Q: The target is the Lcl C-terminal domain-containing protein from Flavobacteriaceae, possibly just one domain of it: MDSELTDLAGIKAVTISTLQVIPSEGAFVDGDKTKLDGIAALISALEAQVTALEAQIPTVAIGDFRVGGVVFWVDPTDNTHGLVCAIEDQSVGIQWYNGSNTTTGATATAIGTGSANTTAIIANQGAVETAYAAGLARAYRGGGYTDWFLPSKDELNEMYQNMATINSTAAANGGSAFSTNYYWSSTEFALNFALLQYFYNGFQNYNNKNVTYYVRAVRAF

The starting design is a 64-residue minibinder: DEAEEKIEELKEKLAEAFVKSYNGEISFEEIEAVQMELIEYGFSYQELFDYQKELLAAYEAANQ

Computed backbone of the complex, before any changes:
């Protein structure tokens, strides 16, 4: 008597039944559509909440007095970020270098590069900093902030282009106008030259790093 | 014309003064004097800056 053949039909029945249950995993059922619709609704609701929170962020305008200084540039891609200018000069005459002409590598000109330029100059020229322009700017503590820097070529030009607005807000907040004089930038031009701007007429030029010019620090927010 | 010839003369003078000043042989006031002459002949600040960037690049290429 072959009981193994009789039991084979039972094994096939169980196996076939198991396979049919498994394929139902691939079917898109009504519960799955309800979950997808619910997820889409949650995403839409979250997107609306993000938009509403973004609308509560205060807009920043050129000429505002905030975060230690006068706003003179607002990031066009993020209106909560920008640059502020100190309300007073940190020097009316300081040299760019520590007394030694070296290549600092601080050659960037663009808006947003003055902080890195200032850091590179200090790394090259030394941590005892009030003897040269970049060190003096970084040592400034206006508004209790510690991240002041010497503006790059293009950041300094933004200060010049907004000079009337900066002067007005600075005077209203216990500061002083720009002098119509030469101001140092953090942009190195050559081994012995650095860039400056003449605030009388806006001319940007270079001069020897040992010449003494004005410094007005800026910071990012 | 005569203005263009003077501009080219002054540009040569500026190139000589730039190299001398870069090497510490003359004061920046001598460069500044030539810059002012070029401005008087209608050279803009931007033209001065661009030309002197070219002078720097040429000097560095020749002296590396």
């Amino acid at each position: 008597m072959d009981s193994e053949l009789t039991d084979l039909a039972g094994i096939k029945a169980v196996t076939i039944s198991t396979l049919q249950v498994i394929p139902s995993e691939g079917a898109f059922v009504d519960g799955d559509k309800t979950k997808l619709d619910g997820i889409a609704a949650l995403i839409s609701a979250l997107e609306a909440q993000v938009t509403a929170l973004e609308a509560q962020i205060p807009t920043v305008a050129i000429g505002d007095f905030r975060v230690g200084g006068v706003v003179f540039w607002v990031d066009p891609t993020d209106n909560t970020h920008g640059l502020v200018c100190a309300i007073e000069d940190q020097s009316v005459g300081i040299q760019w270098y520590n007394g030694s002409n070296t290549t600092t590598g601080a050659t960037a000109t663009a808006i947003g590069t003055g902080s890195a330029n200032t850091t590179a100059i200090i790394a090259n020229q030394g941590a005892v900093e009030t003897a040269y322009a970049a060190g003096l700017a970084r040592a400034y503590r206006g508004g209790g902030y510690t991240d002041w820097f010497l503006p790059s070529k293009d950041e300094l030009n933004e200060m010049y282009q907004n000079m009337a607005t900066i002067n007005s807000t600075a005077a209203a907040n216990g500061g002083s106008a720009f002098s119509t004089n030469y101001y140092w930038s953090s942009t190195e031009f050559a081994l012995n030259f650095a860039l400056l701007q003449y605030f009388y007429n806006g001319f940007q030029n270079y001069n020897n790093k040992n010449v003494t010019y004005y410094v007005r620090a800026v910071r990012a927010f | 014309d005569e203005a263009e010839e003077k501009i080219e003369e002054l540009k040569e003078k500026l190139a000589e003064a730039f190299v001398k000043s870069y090497n510490g042989e003359i004061s920046f006031e001598e460069i500044e004097a030539v810059q002012m002459e070029l401005i008087e002949y209608g050279f803009s600040y931007q033209e001065l800056f661009d030309y002197q960037k070219e002078l720097l690049a040429a000097y560095e290429a020749a002296n590396q």

Where do they meet?

A: The binder's three helices cover target strands bearing F193, F203 and Y206, plus a loop running from F189 to N192. All structures and binding effects here are a model's predictions, presumably reasonable but not measured.

Q: Is binding impaired by S21Q in the binder?

A: Not at all; it's predicted to be greatly enhanced. Serine on helix 1 only grazes the target, whereas the longer glutamine lies against target F193 and Y206 and hydrogen-bonds to the latter. Binder F28 also gains target Y182, though binder F18 and Y22 lose some contacts. This mutant becomes the current lead.

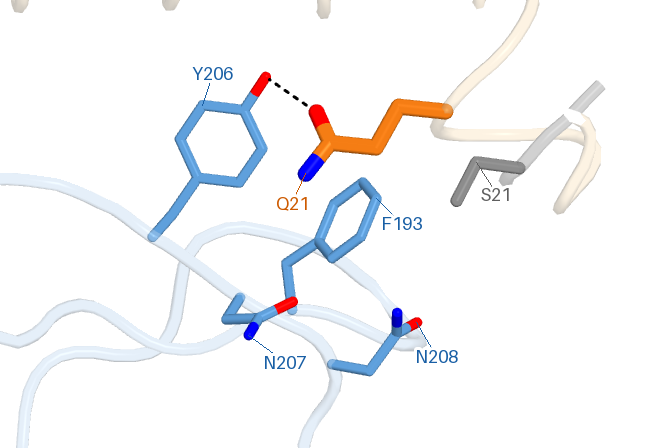
S21Q, with the old side chain gray, the new one orange, and target F193, Y206, N207 and N208 blue. In every panel, a dashed line is a polar contact in that particular model; the description keeps to bonds found in a majority of the models.

Q: With Q35D+M36L+L56H, is binding tightened or loosened?

A: Sharply loosened, by the look of the prediction. In the current lead, Q35 and M36 on helix 2 cover target F203, Q35 hydrogen-bonds to target N205, and L56 meets target F189 and A190. The mutant cannot be placed reliably, so its contacts are unknown.

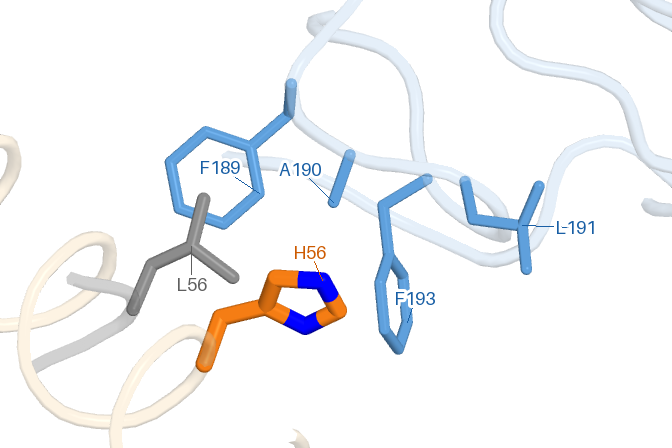
L56H beside target F189, A190, L191 and F193.

Q: True or false: Q52M strengthens binding.

A: False; predicted binding gets weaker. Both side chains rest against target Y206 from helix 3. Binder Y45 loses target G202 while helix 1 gains contacts, so the cause is unclear.

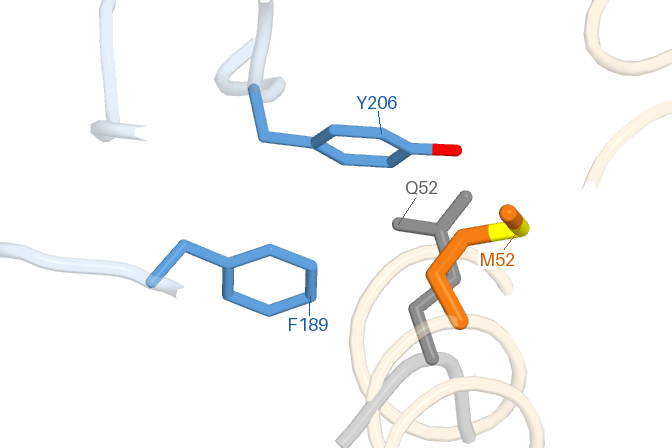
Q52M beside target F189 and Y206.

Q: Does F18L+L48M+L56F impair binding?

A: Yes, modelled binding is impaired. Binder positions 18 and 48 now only brush target Y206 and F203, respectively. Binder F56 keeps target F189 and trades A190 for F193 and Y206, which apparently fails to offset the looser fit elsewhere.

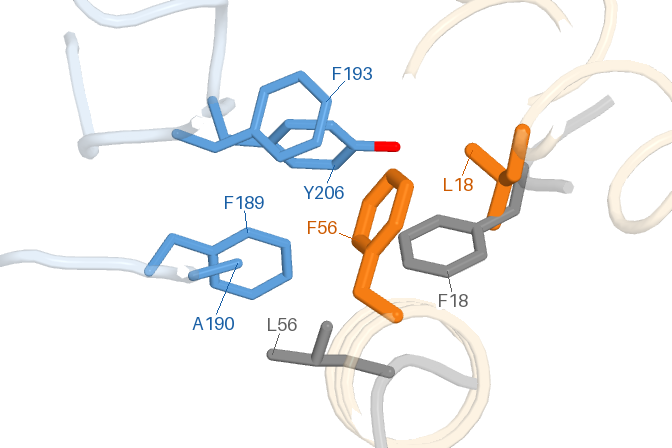
L56F and F18L beside target F189, A190, F193 and Y206.

Q: How should L14Y+K20L rank against the current lead?

A: Above it in predicted binding, so both changes carry forward. On helix 1, L14 has no lasting target contact, but tyrosine reaches far enough to hydrogen-bond to target Y206. Neither residue at binder position 20 engages the target steadily. The new bond is a plausible cause, though the changes come together.

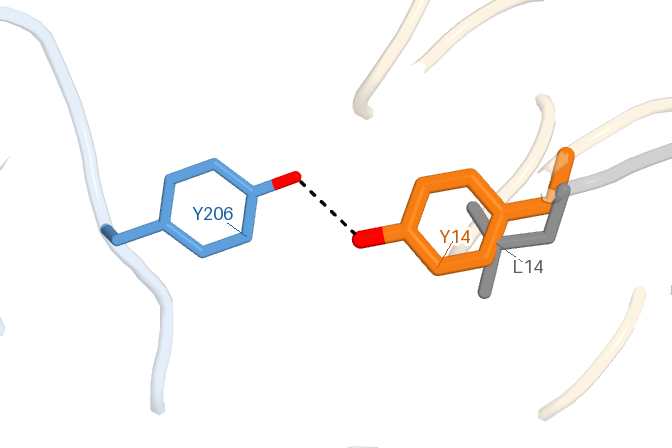
L14Y beside target Y206.

Q: Is binding impaired by Y14D?

A: Yes, severely, in the prediction. The hydrogen bond to target Y206 disappears, and a new one from binder Q21 to target N207 does not compensate. Aspartate is probably too short, and its charge may carry a separate cost.

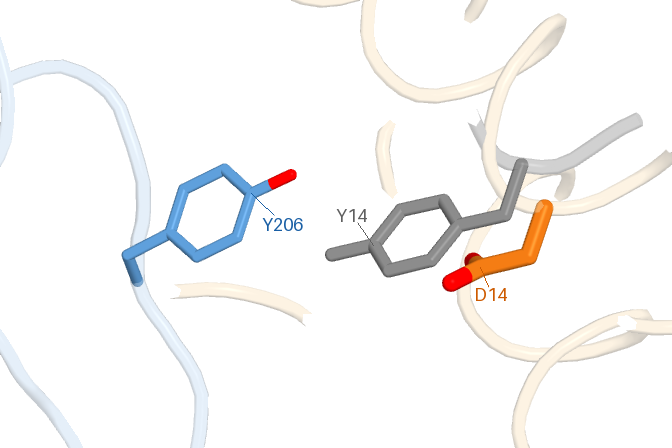
Y14D beside target Y206.

Q: With V34I+Y45K+Q52M, is binding tightened or loosened?

A: Tightened, the model suggests, making this the current lead. Binder position 45 keeps target F203 and exchanges contact with G202 for a hydrogen bond to the N201 backbone. Binder M52 touches target F189 and Y206, as glutamine does, and position 34 has no steady contact either way. Q52M alone is unfavorable in an earlier lead, so its effect may depend on context or be outweighed here.

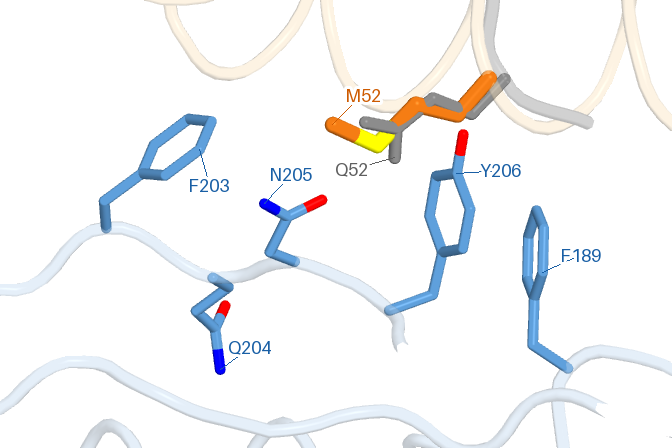
Q52M beside target F189, F203 and Y206.

Q: True or false: Y22R+F28H strengthens binding.

A: False; computed binding gets much weaker. Binder Y22 nestles against target N192 and F193, with a backbone hydrogen bond to N192. Arginine still bonds to N192 but packs only against F193. Binder F28 spans target Y182, N205 and N207, while histidine keeps just N207. Both polar replacements seem to sacrifice close packing.

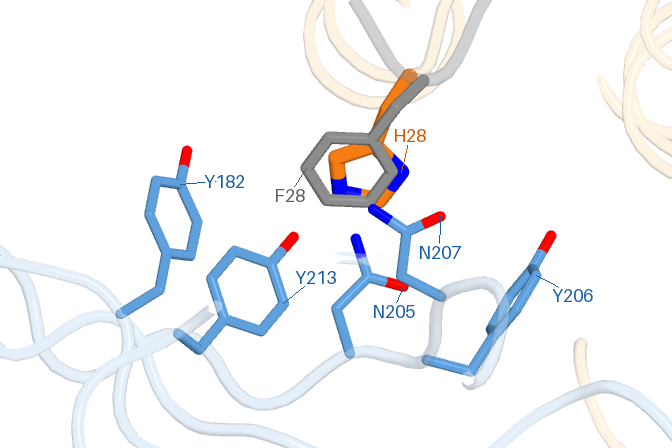
F28H beside target Y182, N205 and N207.

Q: Does F18V+L56M impair binding?

A: Yes, it's expected to be badly impaired. Binder F18 lies against target F193 and Y206, but the small valine merely skims Y206. Binder M56 leaves target A190 for those rings. The binder shifts, and despite new hydrogen bonds, its Y14 loses the one to target Y206. Both mutants that shrink F18 also alter L56, so neither position takes sole blame.

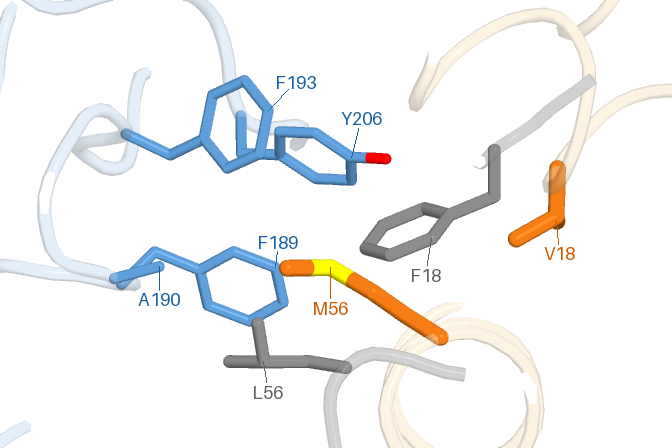
L56M and F18V beside target F189, A190, F193 and Y206.

Q: How should F28N rank against the current lead?

A: Below it in predicted binding. Asparagine hydrogen-bonds to target N207 but gives up the ring's packing across Y182, N205 and N207, apparently a poor trade.

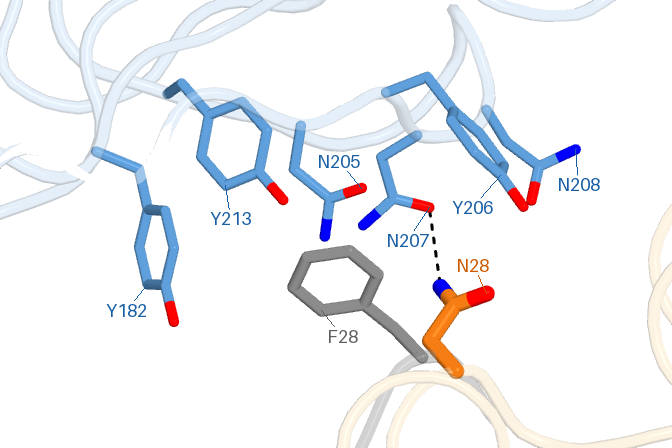
F28N beside target Y182, N205 and N207.

Q: Is binding impaired by F28M?

A: Yes, heavily, according to the model. Methionine touches the same target residues as phenylalanine, while binder Q21 loses target F193 and other contacts appear. That hardly explains a larger drop than with asparagine, but the ring's flat, rigid shape may matter more than hydrophobicity alone.

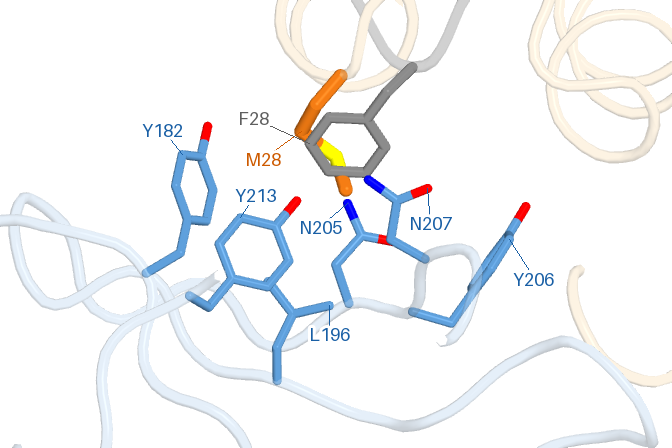
F28M beside target Y182, N205 and N207.

Q: With K45Y, is binding tightened or loosened?

A: Seemingly neither, as computed, and the current lead keeps lysine. Tyrosine loses the hydrogen bond to the target's N201 backbone but still leans on F203, which binder M52 now also reaches. That bond looks dispensable, so Y45K alone probably does not explain the earlier gain.

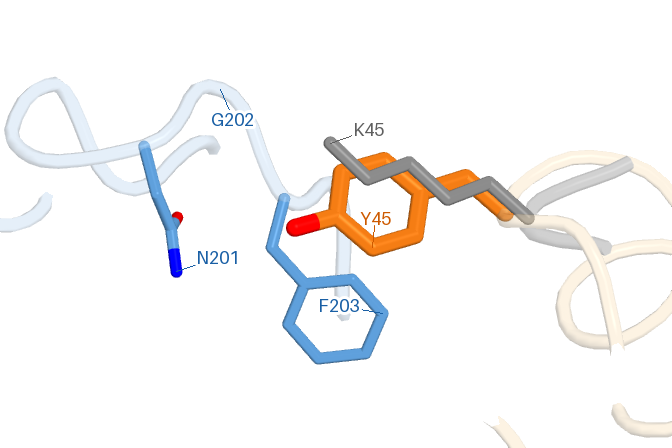
K45Y beside target N201, G202 and F203.

Q: True or false: Y22N+F49M strengthens binding.

A: False; modelled binding weakens. Binder N22 touches target F193 and hydrogen-bonds to N192, but lacks tyrosine's packing against N192. On helix 3, F49 sits against target K153 and L195, whereas methionine meets Q204 instead. Losing either ring could be responsible.

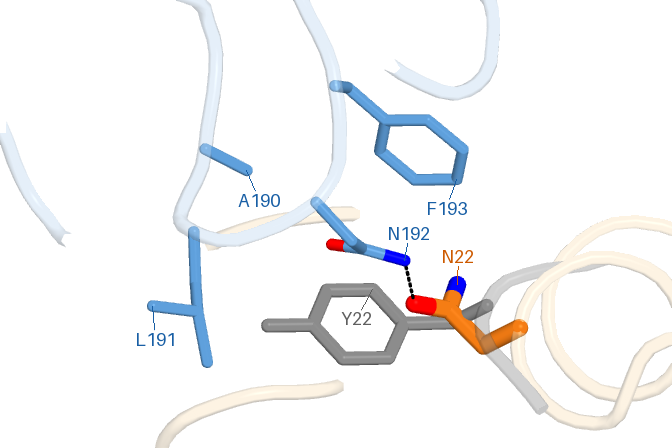
Y22N beside target A190, L191, N192 and F193.

Q: Does E32A+K53E+L56Q impair binding?

A: Yes, the predicted loss is large. Alanine removes binder E32's hydrogen bond to target Y182, while binder position 53 stays at the fringe of target F189. Binder Q56 still meets target F189 and A190, but its amide may suit that nonpolar patch poorly. Binder F18 and Y22 also lose contacts, and no single change can be blamed.

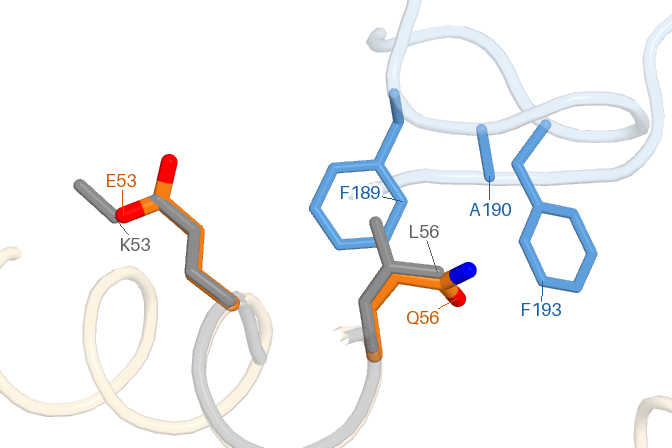
L56Q and K53E beside target F189, A190 and F193.

Q: How should Q21I rank against the current lead?

A: Far below it in computed binding. Isoleucine still touches target Y206, but loses glutamine's hydrogen bond to it and the contact with F193. Binder F18 also loses target F193. Since serine does poorly too, the position seems to need both reach and a polar tip.

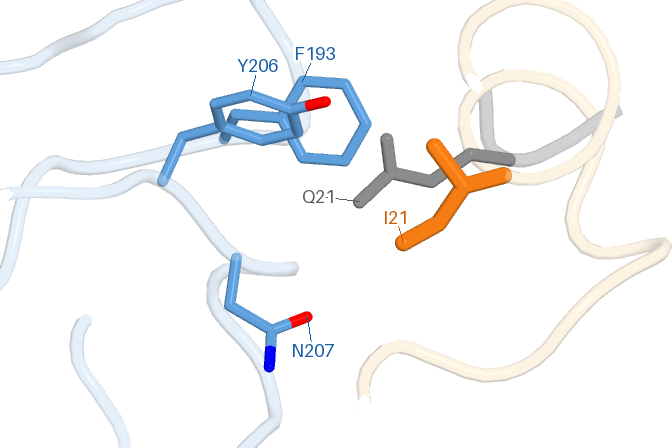
Q21I beside target F193, Y206 and N207.

Q: Which design is best overall?

A: The one carrying L14Y+K20L+S21Q+V34I+Y45K+Q52M, which has a confidently modelled interface and is predicted to bind far better than the start: DEAEEKIEELKEKYAEAFVLQYNGEISFEEIEAIQMELIEYGFSKQELFDYMKELLAAYEAANQ

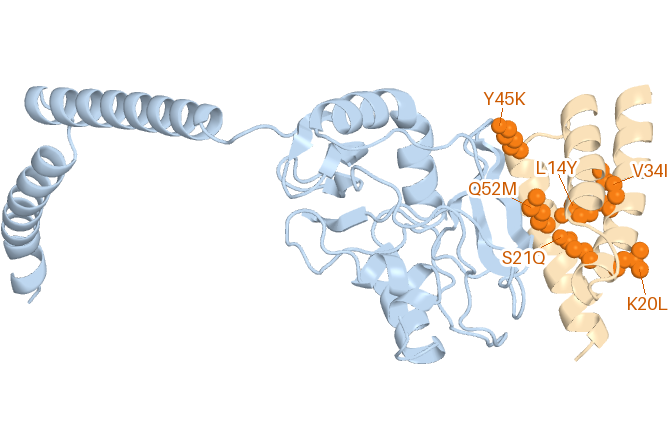
The final complex, with the target pale blue, the binder pale orange, and side chains that differ from the start as orange spheres.

Q: What does this target want from a binder?

A: The predictions favor surrounding target Y206 and F193 with both packing and hydrogen bonds. Binder Q21 has the clearest support, followed by Y14. Binder position 28 prefers phenylalanine, spread across target Y182, N205 and N207.

Combined changes suggest, less firmly, keeping the binder's aromatic F18, Y22 and F49, its nonpolar L56 by target F189, its hydrogen-bonding E32 and Q35, and its M36 and L48 against target F203. Binder position 45 accepts lysine or tyrosine, while methionine at 52 has no demonstrated benefit alone.

The predictions disfavor aspartate at binder position 14, short or purely nonpolar side chains at 21, and polar or flexible substitutes for the ring at 28, even ones that offer a new hydrogen bond.